# Mutating an antibody Fv against a PadR family regulator

A helical tyrosine, lying just past a glycine and a second tyrosine, is the most distinctive residue of this site on a PadR family transcriptional regulator from Micrococcales. The site also includes further helical surface, a strand and a proline-rich loop.

Target sequence: MLPLVVLQLIQQEESYGYELVERLTALDLEVSTGLVYPVLNRLERDSLVTTFSRSSPSGPPRKYFALTDAGEIALAVARHQWEQTATAVSEAIELERQ

Starting Fv: VH: EVQLVESGGGLVKPGGSLKLSCTASGFTFSDYDMSWVRQTPEKRLEWVAFIENKDGKTYYPDTVKGRFTISRDNAENTLYLQMSSLKSEDTAIYYCARNGMDGLDYWGLGTTLTVSS VL: DIQMTQSPSSLSASLGGRVTITCKASQDIEKDLAWYQHKPGKGPRLLIHYASLREPGIPSRFSGSGSGRDYSFSISNLEPEDVATYYCLQTYGSYSFGAGTKLELK

Predicted complex (target, then binder):
């Protein structure tokens, strides 16, 4: 699930949007900025990530993303739900072999 | 489909004022930063204003700072550019543009401002 | 202010051919560079962003590369619809555009 992976990557290291696309591609997740940007915007609107910038005040800033306390909680919940799903899928596949 | 439609251009004398509007559709306007960019008669493109979606922070190049004000109304899906103390150098086609992750991913067709005595 | 030096100012090339346009920044811009196609009566169209990433729906015959201060944009297998003016944009600091390159077919 793309939102889970995005939260996980941001927790590991604060990133700007293109850096996240590169990191997702390194995981063999072929994503475009058209898929990643709406996810980041929704996470920011939901207060799960926050932004800060390093550009001068005279121009549009490059935005970096970091988790909020709520984002850390959401990540932990999403990781747990993923682990339960992965276990259930593995069990279903093993039943088929039997 | 993403659409940006500018309006409000016209002929203005030096020192005058004009307000441009841009109506957005086909996307959640409040999720995007927005910009104004102009094309001069010499076919040069110049960024002139930027506004953030969340905090409404604004940025301008020195050439227009203090004379131009970008604003937005998220309830009306509309972007504005208030221009004052207009100079002949401000003559251009003004484009409304949506900021993507890097740069400007969708542009309108433009509206023309002519500043002439 | 970051200045973008785009060259050449115009190009003439044959159908099916290949062209290359360059932009040089006055400082390192860390790949924060986009390439646009602009046709009369339309708004500019984003082709390439972050120096080399194609926007969805852009054919693979459009490509970009570069880092630091030096960036290139190429069109291979030229088609009639490629007649346009092309611009680079840096987004590292306050935005600035190259002067443009007008592409014509022979």

All structures and binding effects described here were predicted by a model, and experiments might show otherwise. Heavy- and light-chain residues carry the prefixes H: and L: and are numbered sequentially along each chain; unprefixed residues belong to the target. Each candidate was built from and compared with the current lead, initially the starting Fv, for which no reliable binding pose was found.

## 1. H:Met101Phe

H:Met101Phe, in CDR-H3, left the ranking essentially unchanged and was not kept. Neither version settled convincingly on the target, so exchanging a flexible hydrophobic side chain for an aromatic ring could not be interpreted through contacts.

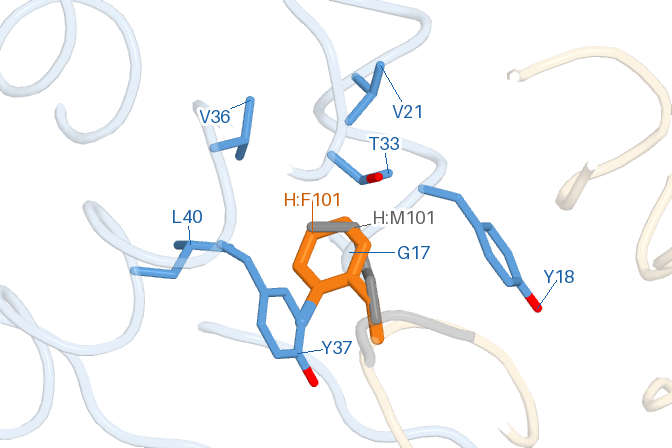
H:Met101Phe near Gly17, Tyr18, Thr33, Tyr37 and Leu40, with the old side chain in gray, the new one in orange and target residues in blue. In every panel, a dashed line is a polar contact in that particular model; the text goes by what most predictions agree on, which may be fewer bonds.

## 2. H:Gly100Ile

The CDR-H3 mutation H:Gly100Ile was predicted to improve binding greatly, and this candidate became the current lead. Where the glycine version had lacked a defined pose, isoleucine rested against the helical residues Thr33 and Tyr37, while its backbone hydrogen-bonded to Tyr18. The branched side chain probably supplied a hydrophobic anchor and may also have restricted the loop's flexibility.

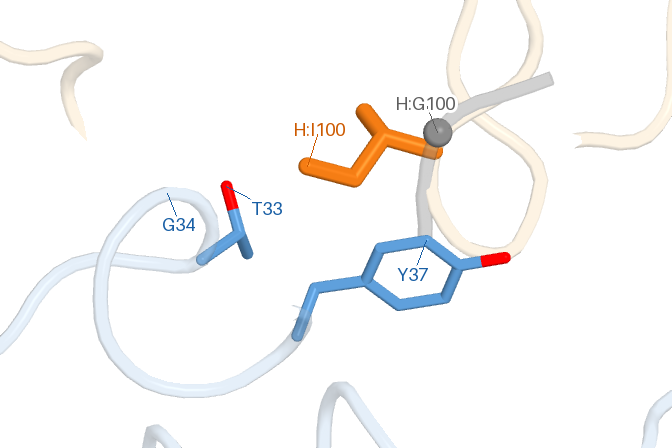
H:Gly100Ile beside Thr33, Gly34 and Tyr37.

## 3. H:Met101Phe and H:Gly103Ala

With H:Met101Phe and H:Gly103Ala together in CDR-H3, predicted affinity rose, and both were carried forward. Methionine had contacted Gly17, Tyr18, Thr33, Val36 and Tyr37; phenylalanine occupied the same patch, reaching Leu40 instead of Val36. Alanine only grazed Tyr18, giving up the glycine's backbone hydrogen bond to it. A ring plausibly suited these tyrosine-rich surroundings, but neither mutation was tested alone in this background.

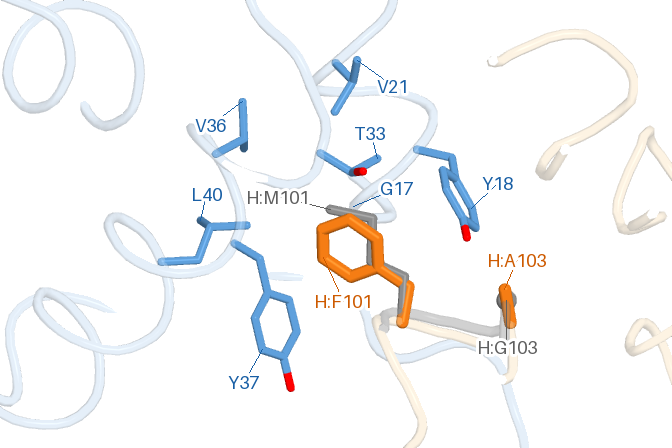
H:Met101Phe and H:Gly103Ala with Gly17, Tyr18, Thr33, Tyr37 and Leu40.

## 4. L:Ile29Val

L:Ile29Val, in CDR-L1, made no appreciable difference to predicted binding and was set aside. The shorter side chain lost a marginal contact with Arg62, and neighbouring L:Glu30 lost its salt bridge to that arginine. Neither interaction appeared essential.

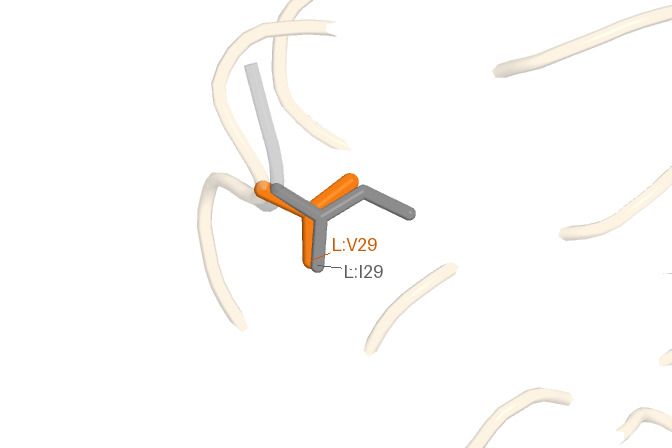
L:Ile29Val, with no target residue near enough to be drawn.

## 5. H:Tyr59Gly and L:Asp32Glu

Combining H:Tyr59Gly in CDR-H2 with L:Asp32Glu in CDR-L1 was predicted to destabilize the complex severely, and the pair was discarded. The tyrosine had covered Gly59, Pro60 and Pro61 of the target loop, whereas glycine merely brushed Ser58. Glutamate preserved the salt bridge to Arg62 but not the aspartate's hydrogen bond and packing with Tyr16. H:Asp102 also left Tyr16, although L:Tyr50 gained a hydrogen bond there. Removing a ring from the prolines was a likely cost, but the two effects could not be separated.

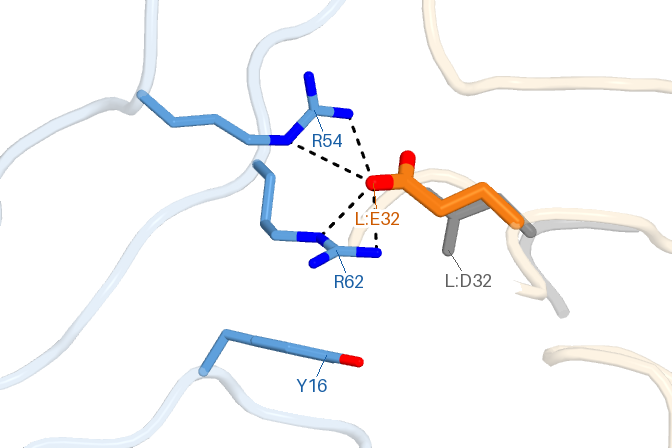
L:Asp32Glu near Tyr16, Arg54 and Arg62.

## 6. H:Phe101Thr

Predicted affinity fell sharply with H:Phe101Thr, so the current lead stood. Threonine touched Tyr16 and Tyr18 but abandoned Gly17, Thr33, Tyr37 and Leu40. Hydrogen bonds from H:Asp31 to Tyr37, H:Ile100 to Tyr18 and H:Asp102 to Tyr16 disappeared too. A small polar side chain apparently could not fill the patch or hold the neighbouring residues in position.

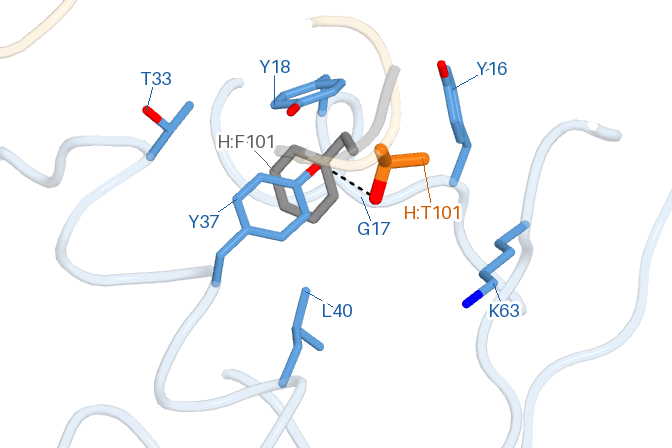
H:Phe101Thr among Tyr16, Tyr18, Thr33, Tyr37 and Leu40.

## 7. H:Tyr32Leu and H:Glu52Ile

The candidate carrying H:Tyr32Leu in CDR-H1 and H:Glu52Ile in CDR-H2 ranked far worse and was dropped. Leucine still lay against Tyr37, as tyrosine had. Isoleucine contacted Pro61 instead of the strand residue Lys63, and L:His49 lost its hydrogen bond to Tyr18. Removing an acid from beside a lysine may have been costly, although neither mutation was isolated.

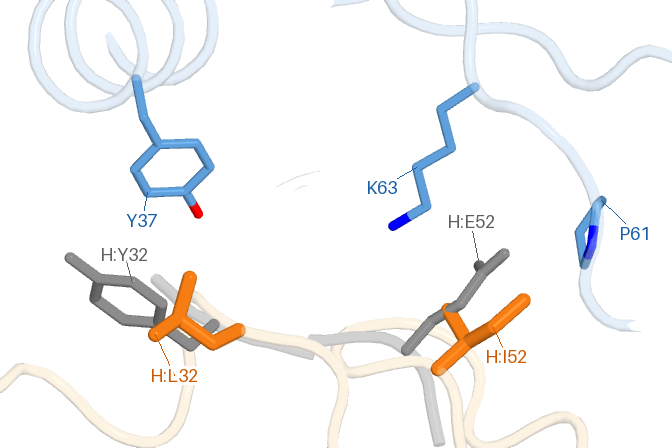
H:Glu52Ile and H:Tyr32Leu with Tyr37, Pro61 and Lys63.

## 8. H:Tyr59Phe and L:Asp32Ser

H:Tyr59Phe with L:Asp32Ser ranked level with the current lead, which was retained. Phenylalanine preserved the contacts with Gly59, Pro60 and Pro61. Serine replaced the salt bridge to Arg62 with a hydrogen bond and no longer touched Tyr16. The aspartate's charge and Tyr16 contacts thus seemed dispensable here, hinting that the missing ring had contributed to the loss in candidate 5.

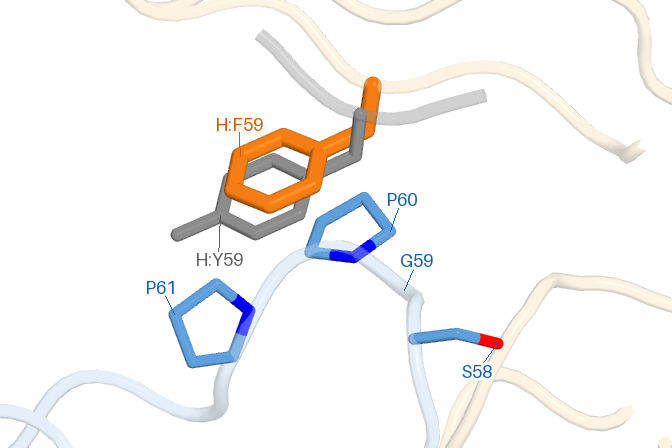
H:Tyr59Phe beside Ser58, Gly59, Pro60 and Pro61.

## 9. H:Tyr59Phe

On its own, H:Tyr59Phe was again neutral for predicted binding and was not adopted. Both rings lay across Gly59, Pro60 and Pro61. Aromatic faces pack well against proline, and the hydroxyl evidently added little.

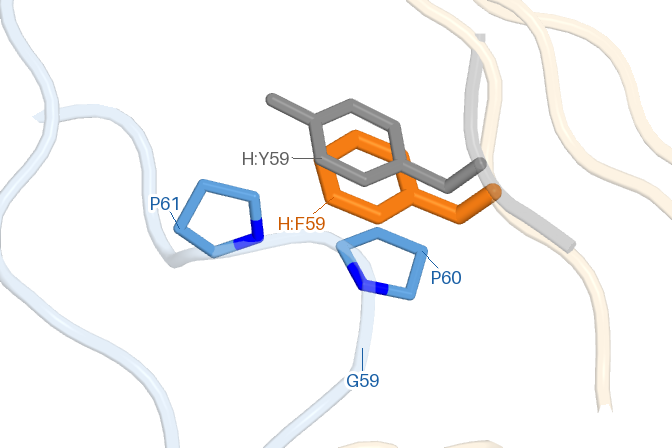
H:Tyr59Phe against Gly59, Pro60 and Pro61.

## 10. H:Tyr32Asn and L:Tyr95Phe

The ranking held steady when H:Tyr32Asn was paired with the CDR-L3 mutation L:Tyr95Phe, and neither was kept. Asparagine retained only a faint contact with Tyr37, while phenylalanine met Pro60 as tyrosine had. H:Asp102 also stopped packing against Tyr16. This tolerance suggested that H:32 did not need a ring, making H:Glu52Ile the likelier, though unproven, liability in candidate 7.

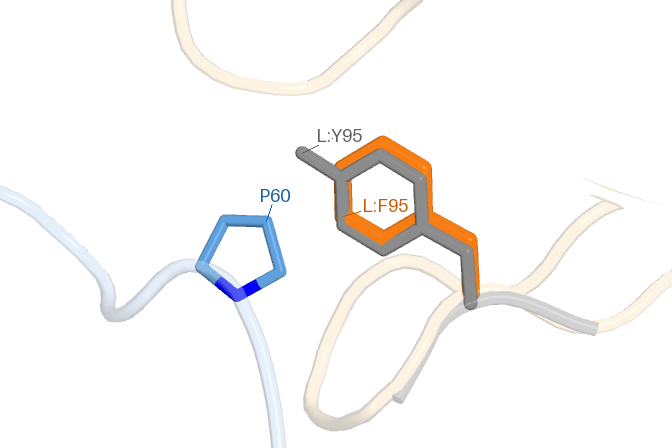
L:Tyr95Phe next to Pro60.

## 11. H:Asp31Gln and L:Tyr50Arg

Together, H:Asp31Gln in CDR-H1 and L:Tyr50Arg in CDR-L2 were predicted to impair binding and were rejected. Glutamine lost the aspartate's salt bridge to Arg45, and the backbone hydrogen bond moved from Tyr37 to Asn41. L:Tyr50 had nestled against Tyr16, Tyr18 and Glu22. Arginine still touched Tyr18, hydrogen-bonded to Tyr16 and formed a salt bridge with Glu22, but brought positive charge close to Arg62. H:Ile100 and H:Asp102 also lost their hydrogen bonds to Tyr18 and Tyr16, respectively. Either mutation could have been responsible.

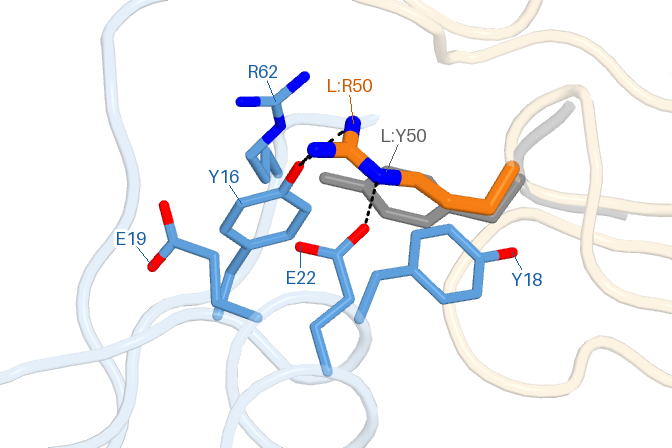
L:Tyr50Arg among Tyr16, Tyr18, Glu22 and Arg62.

## 12. H:Phe101Asn

H:Phe101Asn caused a steep fall in predicted affinity, leaving the current lead in place. Like threonine, asparagine touched Tyr16 and Tyr18, withdrew from Gly17, Thr33, Tyr37 and Leu40, and cost the same surrounding hydrogen bonds. New ones, from asparagine to the Lys63 backbone and from H:Asn53 to Lys63, did not compensate. Both results pointed to a need for hydrophobic bulk.

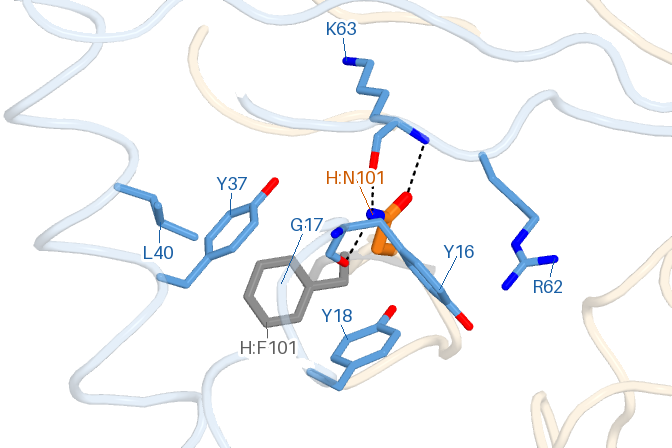
H:Phe101Asn with Tyr16, Tyr18, Tyr37, Leu40 and Lys63.

## 13. H:Asp102Leu

H:Asp102Leu, in CDR-H3, was predicted to stabilize the complex, and this candidate became the current lead. Aspartate had hydrogen-bonded to Tyr16 and rested against it; leucine instead lay along Pro60, Pro61 and Arg62. The gain came despite the loss of the L:Glu30 salt bridge to Arg62 and the L:Asp32 hydrogen bond to Tyr16. Covering the prolines with a nonpolar side chain, and avoiding the cost of desolvating an acid, probably outweighed those polar interactions.

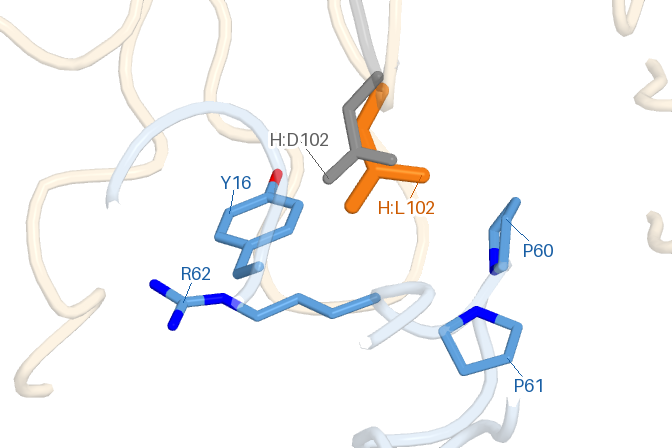
H:Asp102Leu near Tyr16, Pro60, Pro61 and Arg62.

## 14. L:Leu53Asn and L:Tyr95His

L:Leu53Asn in CDR-L2, combined with L:Tyr95His, ranked worse and was not carried forward. Leucine had fitted against Tyr18 and Val21, whereas asparagine only skimmed Tyr18 and Glu22. Histidine maintained the Pro60 contact. Elsewhere, L:His49 lost its hydrogen bond to Tyr18 and H:Leu102 left Pro61, though new packing appeared, including H:Phe101 against Phe65. Weaker hydrophobic coverage of the helix was a plausible cause, but a contribution from histidine could not be excluded.

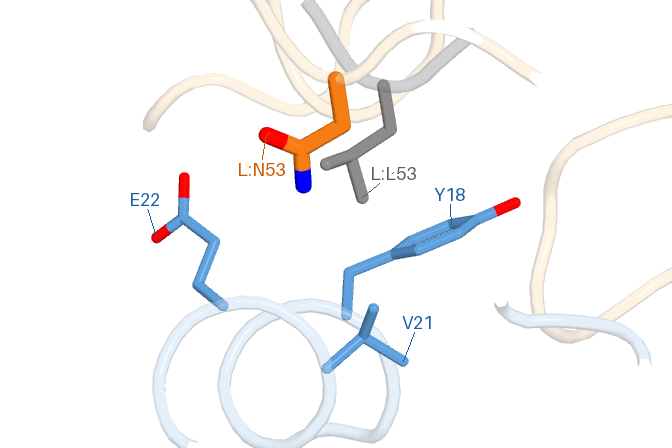
L:Leu53Asn beside Tyr18, Val21 and Glu22.

## 15. L:Tyr92His

Predicted binding was little affected by L:Tyr92His in CDR-L3, and the tyrosine was retained. It had touched Pro57, while histidine made no persistent target contact; H:Lys54 gained a contact with Glu44. The Pro57 interaction therefore appeared peripheral.

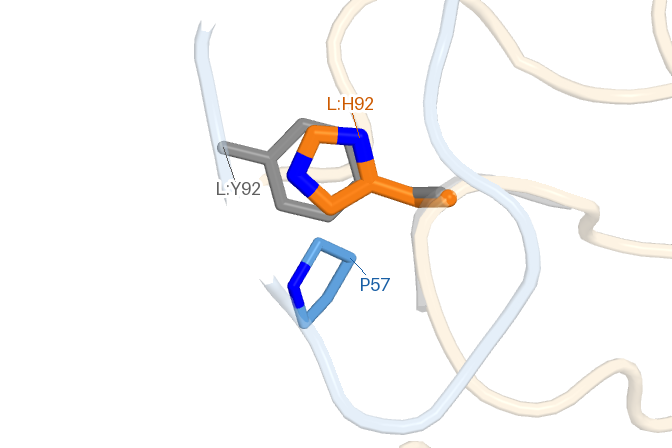
L:Tyr92His near Pro57.

## The resulting design and the preferences of the target

Candidate 13 was the best overall. It carried H:Gly100Ile, H:Met101Phe, H:Asp102Leu and H:Gly103Ala, all in CDR-H3, and ranked far above the starting Fv, with a confidently predicted interface.

Final Fv: VH: EVQLVESGGGLVKPGGSLKLSCTASGFTFSDYDMSWVRQTPEKRLEWVAFIENKDGKTYYPDTVKGRFTISRDNAENTLYLQMSSLKSEDTAIYYCARNIFLALDYWGLGTTLTVSS VL: DIQMTQSPSSLSASLGGRVTITCKASQDIEKDLAWYQHKPGKGPRLLIHYASLREPGIPSRFSGSGSGRDYSFSISNLEPEDVATYYCLQTYGSYSFGAGTKLELK

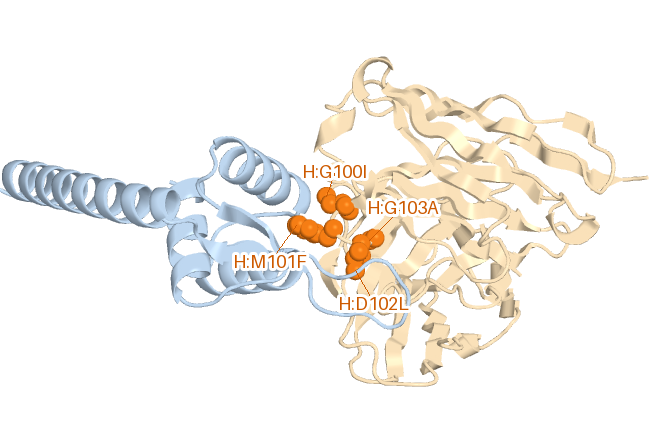
The whole final complex, with the target in pale blue, the binder in pale orange and side chains differing from the start as orange spheres.

The predictions favored a hydrophobic CDR-H3 bridging the target's helices and proline-rich loop. This meant isoleucine at H:100 against Thr33 and Tyr37, a large nonpolar residue such as phenylalanine at H:101 between Tyr18, Tyr37 and Leu40, and leucine at H:102 along Pro60 to Arg62. Either tyrosine or phenylalanine served at H:59, joining H:Trp47, H:Phe50 and L:Tyr95 around Pro60. L:His49, L:Tyr50 and L:Leu53 surrounded Tyr18.

Complementary charges completed the modelled interface: H:Asp31 with Arg45, H:Asp33 with Lys63, H:Lys54 with Glu44, L:Lys31 with Glu22 and L:Asp32 with Arg62. Their individual value was not established, and L:32 tolerated serine, just as H:32, L:29 and L:92 tolerated the smaller residues of the neutral candidates.

The predictions argued most clearly against small polar residues at H:101 and glycine at H:100, and preferred leucine to aspartate at H:102. On the weaker evidence of paired mutations, they also discouraged removing the ring at H:59 or the acids at H:31 and H:52, placing arginine at L:50 near Arg62, and making L:53 polar.